# Substitutions in an antibody Fv designed against very short patch repair endonuclease

The target was bacterial very short patch repair endonuclease, an enzyme that nicks DNA at T:G mismatches. The modelled site combined a loop running from Pro21 to Trp26, a second loop from Gly120 to Pro123, and nearby helical residues, including Leu18, Asp43, Ala44 and Lys112. It offered nonpolar side chains, exposed backbone and several charges.

Target sequence: MARIKGKDTLPERQVAALLSPHGLSWESHAADLPGRPDLVFRDAKVVVFVDGDFWHGWRFPQWRDKLSVEWEAKIKRNRERDVRNQRKLRRMGWKVVRLWEHQICDNPDSAKRRVLVALGLEPLMELLT

Starting Fv: VH: EVQLQQSGPELVKPGASVKISCKASGYTFTYVAMNWMKQSPEKSLEWIGEIRPKSGSTTDNQKFKAKATLTVDKSSSTAYMQLKSLTSEDSAVYYCARGGSLYWGQGTSVTVSS VL: DIVLTQSPASLAVSLGQRATISCRASESISGSYGAQLQWYQQKPGQPPKVLIYAASYLESGVPARFSGSGSGTDFSLNIHPVEEDDIAMYFCQQHYKKPSTFGGGTKLEIK

Binder residues are labelled HC (heavy chain) or LC (light chain) and numbered sequentially along each chain, without an antibody numbering scheme. Each variant was compared with its parent, the best design up to that point. All structures and binding outcomes were computed, and none was measured.

## HC Tyr27Phe/LC Ala35Gly

HC Tyr27, in CDR-H1, packed against target Leu121, while LC Ala35, in CDR-L1, made no consistent contact. Predicted binding was reduced, and the starting design remained the parent. The complex could not be modelled reliably, so contacts offered no explanation.

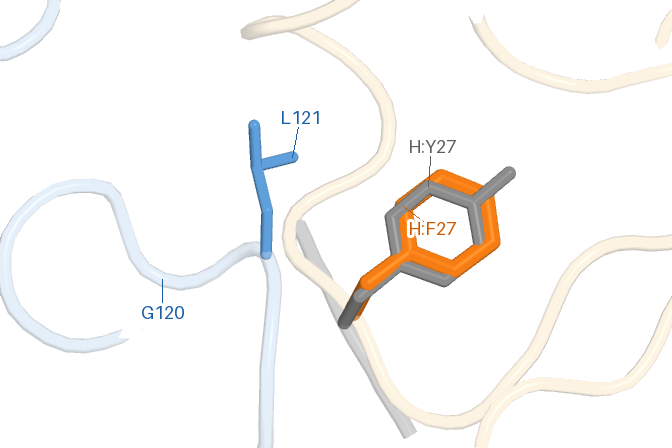
HC Tyr27Phe beside target Gly120 and Leu121, with the old side chain gray, the new one orange and target residues blue. Throughout, dashed lines are the polar contacts of just the one model drawn; only those that persist from model to model count as bonds in the text.

## HC Leu102Ile/LC Tyr53Phe

HC Leu102, in CDR-H3, lay against target His22, and the framework residue LC Tyr53 against target Leu18 and Lys112. The pair was predicted to strengthen binding and was carried forward.

HC Ile102 only grazed the target, and LC Phe53 packed on target Asp109 and Lys112. Elsewhere, HC Arg52 gained hydrogen bonds to target Ser25 and the Gly23 backbone, so the benefit may have been indirect.

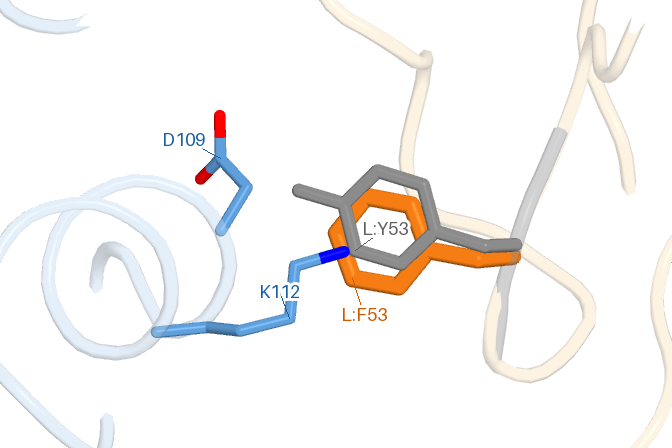
LC Tyr53Phe with target Asp109 and Lys112, the two designs superposed.

## HC Tyr27Phe/HC Gly100His/LC Phe53Tyr

HC Tyr27 contacted target Leu121, HC Gly100 in CDR-H3 formed a backbone hydrogen bond with target Pro21, and LC Phe53 met target Asp109 and Lys112. Predicted binding improved, making this variant the parent.

HC Phe27 stayed on target Leu121. HC His100 kept the backbone bond and added packing against target Pro21, while the restored LC Tyr53 touched target Leu18 and Pro21 and hydrogen-bonded to Lys112. LC His95 also reached target Ser20, although HC Val32 lost some contacts. Enclosing the proline with rings plausibly helped, but no substitution was tested alone.

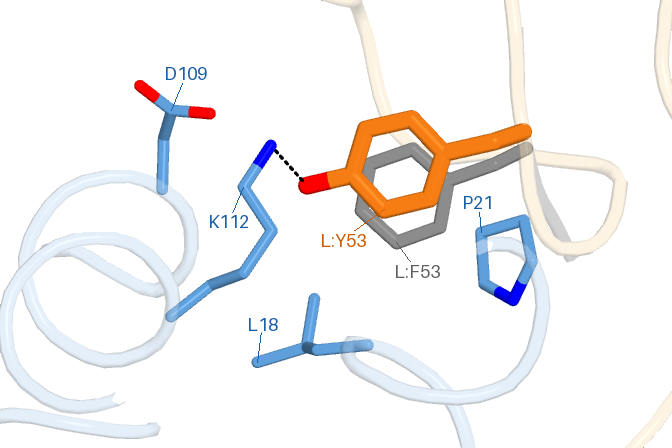
LC Phe53Tyr with target Leu18, Pro21, Asp109 and Lys112, the two designs superposed.

## HC Tyr103Trp/LC Ser32Gly/LC Ser60Tyr

HC Tyr103, in CDR-H3, packed on and hydrogen-bonded to target Glu122. LC Ser32 and LC Ser60 merely brushed target Arg13 and Asp109, respectively. The combination was predicted to weaken binding and was discarded.

HC Trp103 scarcely reached the glutamate, and both LC positions stayed peripheral. Loss of the hydroxyl that could donate to the carboxylate was the likeliest cause.

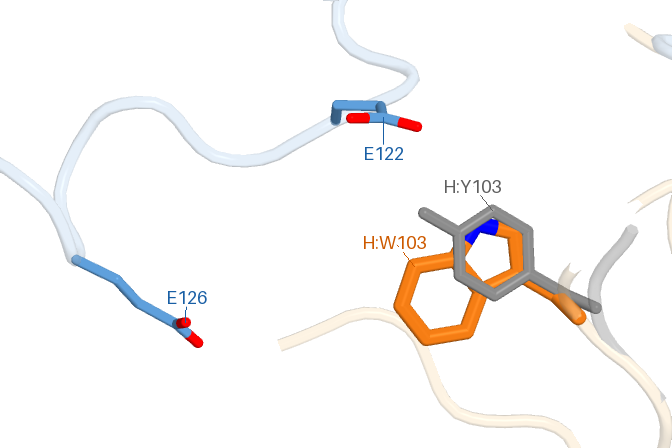
HC Tyr103Trp near target Glu122 and Glu126.

## HC Tyr31Lys/HC Tyr103His/LC Tyr57Phe

HC Tyr31, in CDR-H1, covered target Asp43 and Ala44 and hydrogen-bonded to the Asp43 backbone. HC Tyr103 engaged target Glu122, and LC Tyr57, in CDR-L2, rested on target Leu18 and Pro108. Predicted binding fell sharply, and the parent was retained.

No dependable pose emerged. Altering several contacting tyrosines together may have cost too much, even with a lysine introduced near an aspartate.

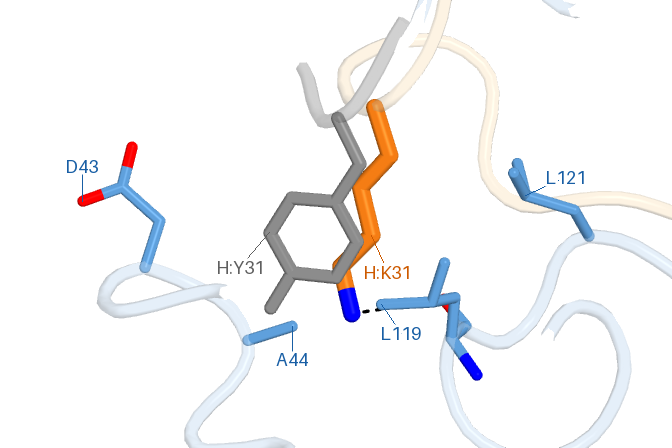
HC Tyr31Lys with target Asp43, Ala44, Leu119 and Leu121.

## HC Tyr31Leu/HC Gly99Arg

HC Tyr31 lay over target Asp43 and Ala44, while HC Gly99, in CDR-H3, skimmed target Pro21, His22 and Gly23. This variant was predicted to weaken binding greatly and was dropped.

Its placement on the target was uncertain. Leucine may have replaced the flat ring poorly, or arginine may have crowded the target loop.

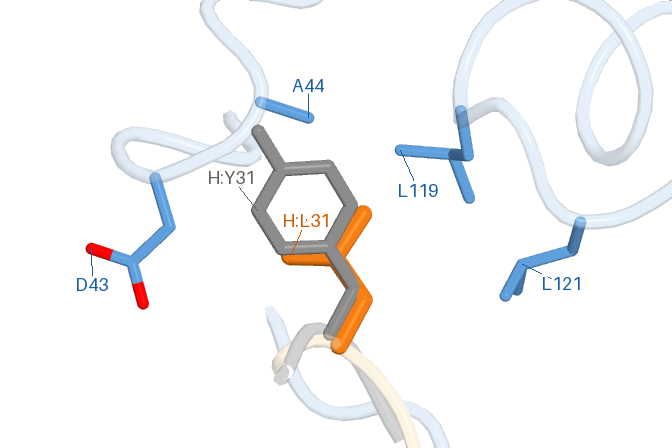
HC Tyr31Leu with target Asp43, Ala44, Leu119 and Leu121.

## HC Phe27Tyr/HC Arg52Asn/HC Ile102Leu

HC Phe27 touched target Leu121, HC Arg52 in CDR-H2 hydrogen-bonded to the target Gly23 backbone, and HC Ile102 packed on target Pro21 and His22. Predicted binding was greatly reduced, so the parent stood.

HC Tyr27 and HC Leu102 preserved those contacts, but HC Asn52 had no stable partner, and HC Ala33 lost its backbone bond and packing with target Gly23. Asparagine was probably too short to hold this loop, and contacts gained elsewhere did not compensate.

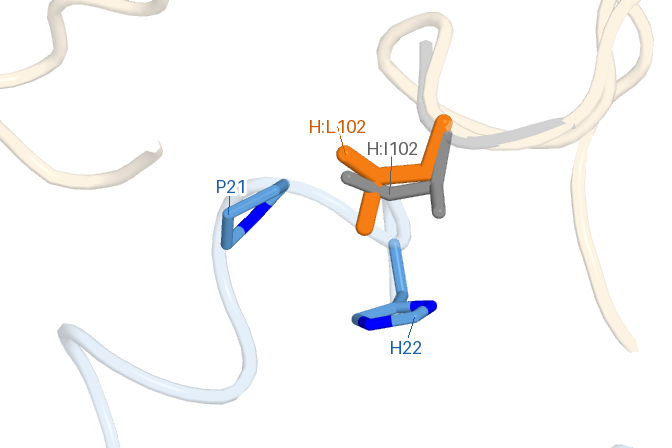
HC Ile102Leu against target Pro21 and His22.

## HC His100Gly/LC Tyr33Asp

HC His100 held target Pro21 through both backbone and packing, and LC Tyr33, in CDR-L1, contacted target Ala16 and Trp26. A large reduction in predicted binding followed, and neither substitution was kept.

HC Gly100 retained only the backbone bond, and LC Asp33 only the Ala16 contact. HC Ala33 also released target Gly23, and LC His95 left target Ser20. Removing both rings probably loosened the fit around this segment.

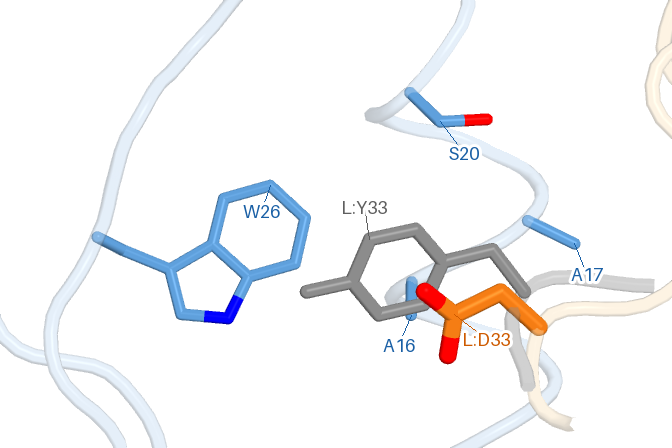
LC Tyr33Asp with target Ala16, Ala17, Ser20 and Trp26.

## HC Thr28Gln/HC Tyr31Phe/HC Ile102Pro

HC Thr28, in CDR-H1, made only glancing contact with target Gly120 and Leu121. HC Tyr31 engaged target Asp43 and Ala44, and HC Ile102 target Pro21 and His22. Together the substitutions were predicted to strengthen binding, and the variant became the parent.

HC Gln28 packed on target Gly120 and formed a backbone hydrogen bond with it. HC Phe31 kept the packing without the hydroxyl's bond, suggesting that the ring mattered more. HC Pro102 hardly touched the target but may have stiffened CDR-H3. Their individual contributions were not resolved.

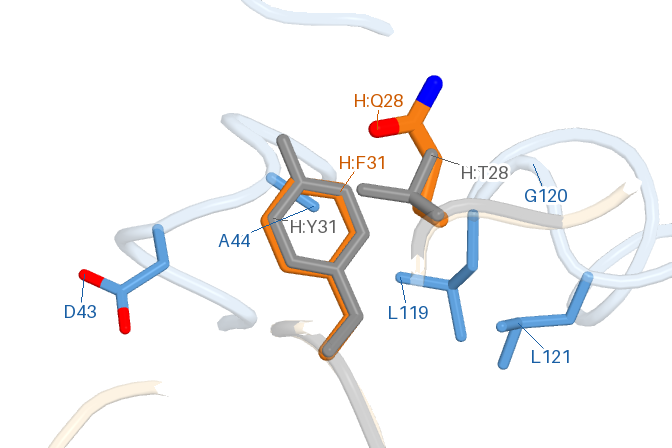
HC Tyr31Phe and HC Thr28Gln with target Asp43, Ala44, Leu119, Gly120 and Leu121.

## HC Ser101Arg/LC Ser60Asn

HC Ser101, in CDR-H3, shared a backbone hydrogen bond with target Pro21 and packed on His22. LC Ser60 lay at the fringe, near target Asp109. Predicted binding dropped steeply, leaving the parent in place.

No convincing complex was obtained. Arginine may have been too bulky where the two backbones met.

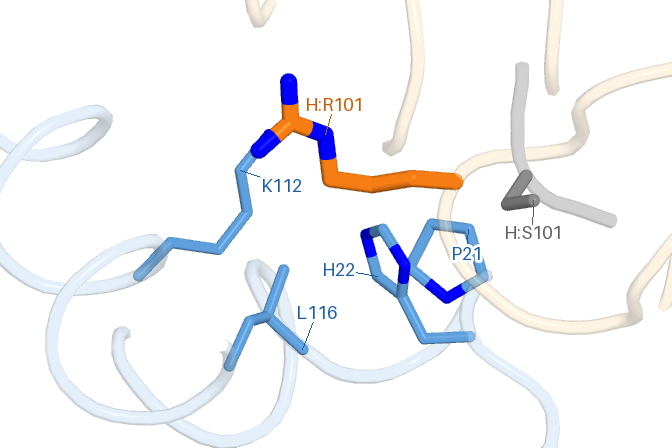
HC Ser101Arg with target Pro21, His22, Lys112 and Leu116, the two designs superposed.

## HC Lys54Leu/HC Gly99Ser/HC Ser101Asn

HC Lys54, in CDR-H2, formed a salt bridge with target Asp43, while HC Gly99 and HC Ser101 bordered target Pro21 and His22. The set was predicted to weaken binding severely and was rejected.

The pose was unresolved. Leucine could not supply the salt bridge, and the larger CDR-H3 residues may have obstructed the close approach.

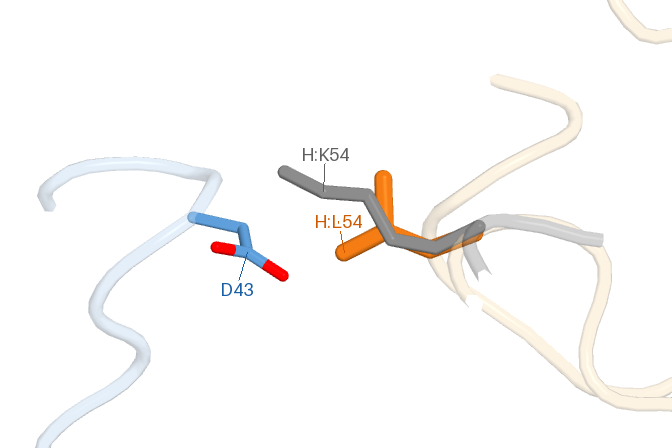
HC Lys54Leu beside target Asp43.

## HC Phe27Ile/HC Arg52His

HC Phe27 packed against target Leu121, and HC Arg52 bonded to the target Gly23 backbone. Predicted binding was much reduced, and the parent was kept.

The model gave no trustworthy arrangement. Histidine may have lacked arginine's reach, although loss of the phenylalanine ring could also have contributed.

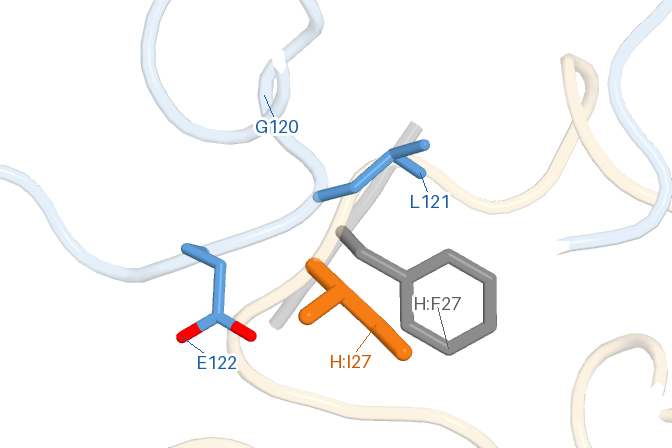
HC Phe27Ile near target Gly120, Leu121 and Glu122.

## HC Phe27Tyr/HC Val32Ser/LC Gln38Tyr

HC Phe27 and HC Val32, both in CDR-H1, contacted target Leu121, and LC Gln38, in CDR-L1, touched target Pro21. These changes were predicted to weaken binding markedly and were not adopted.

All retained their packing. HC Ser32 added a hydrogen bond to the target His22 backbone and LC Tyr38 one to target Ser20, which LC His95 no longer touched. The contacts did not readily explain so large a decline, though polar groups beside the leucine may have been unfavorable.

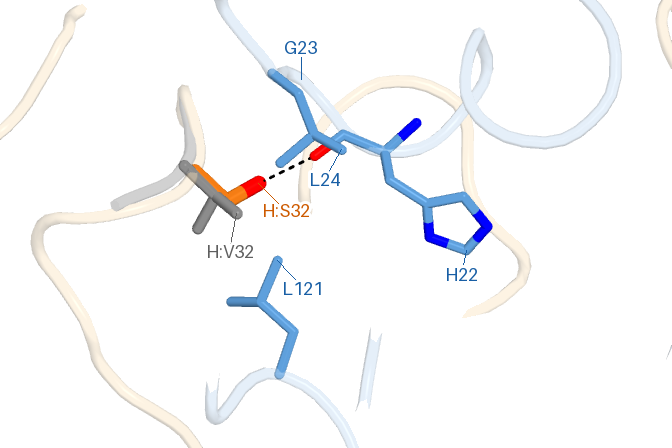
HC Val32Ser with target His22, Gly23, Leu24 and Leu121.

## HC Arg52Lys/HC Pro102Val/LC Tyr53Pro

HC Arg52 bonded to target Gly23, and HC Pro102 grazed target His22. LC Tyr53 spanned target Leu18, Pro21 and Lys112, hydrogen-bonding to the lysine. Predicted binding was reduced, and the parent remained.

HC Lys52 only brushed target Ser25, HC Val102 made no lasting contact, and LC Pro53 kept only target Pro21. The lost hydrogen bonds and packing were the probable cause; positive charge alone did not preserve the arginine's contact.

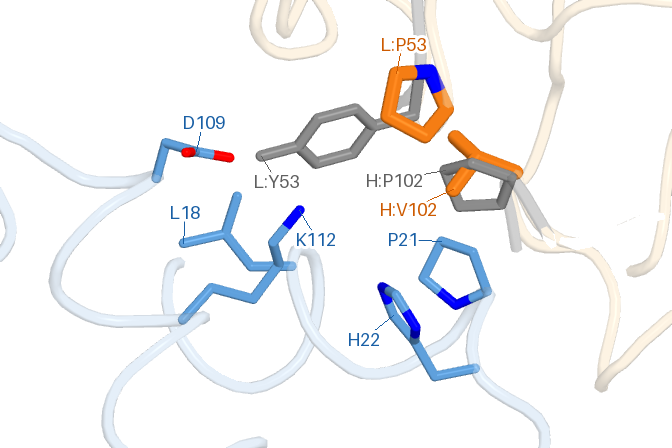
LC Tyr53Pro and HC Pro102Val with target Leu18, Pro21, His22, Asp109 and Lys112.

## HC Val32Ser/HC Lys54Tyr/LC His95Lys

HC Val32 packed on target Leu121, HC Lys54 paired with target Asp43, and LC His95, in CDR-L3, rested against target Ser20. The variant was predicted to weaken binding substantially and was set aside.

No reliable binding mode was found. Removal of the salt bridge and of nonpolar bulk beside the leucine were both plausible causes.

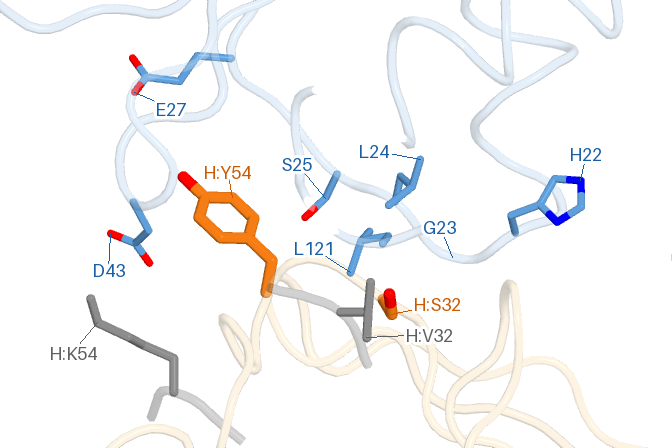
HC Val32Ser and HC Lys54Tyr with target His22, Gly23, Leu24, Ser25, Glu27, Asp43 and Leu121.

## Final design and the preferences of the site

The best design carried HC Tyr27Phe/Thr28Gln/Tyr31Phe/Gly100His/Leu102Pro with the original LC. Its interface was confidently modelled, and predicted binding was greatly improved over the start.

Final Fv: VH: EVQLQQSGPELVKPGASVKISCKASGFQFTFVAMNWMKQSPEKSLEWIGEIRPKSGSTTDNQKFKAKATLTVDKSSSTAYMQLKSLTSEDSAVYYCARGHSPYWGQGTSVTVSS VL: DIVLTQSPASLAVSLGQRATISCRASESISGSYGAQLQWYQQKPGQPPKVLIYAASYLESGVPARFSGSGSGTDFSLNIHPVEEDDIAMYFCQQHYKKPSTFGGGTKLEIK

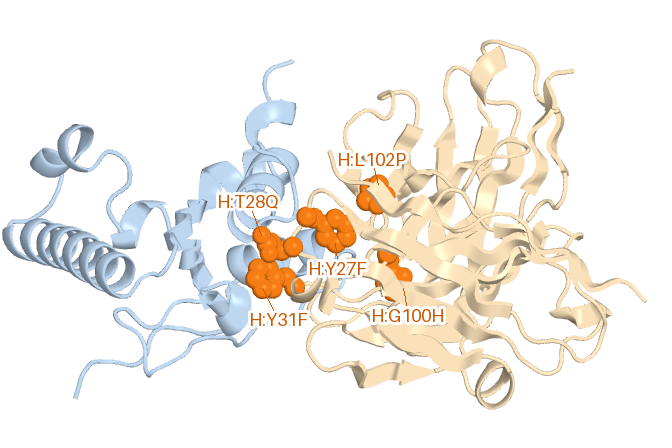
The final complex, with the target pale blue, the binder pale orange and side chains that differ from the start as orange spheres.

Because substitutions were always combined, preferences at single positions remained inferences. The predictions favored enclosing target Pro21 with HC His100 and LC Tyr53, supported by backbone hydrogen bonds from HC His100 and HC Ser101. They also favored holding target Gly23 with the HC Ala33 backbone and the long HC Arg52 side chain. Nonpolar HC Phe27 and HC Val32 suited target Leu121, with HC Gln28 against Gly120. Aromatic rings suited target Asp43 and Ala44 (HC Phe31), Ala16 (LC Tyr33), and Leu18 and Pro108 (LC Tyr57).

The favored design also matched the site's charges: HC Lys54 with target Asp43, HC Arg98 and the HC Tyr103 hydroxyl with target Glu122, and LC Glu59 with target Lys112. The predictions argued against enlarging HC Gly99 or HC Ser101, replacing HC Arg52, HC Lys54 or HC Tyr103, and trading contacting rings or nonpolar packing for small or polar side chains, even when new hydrogen bonds appeared.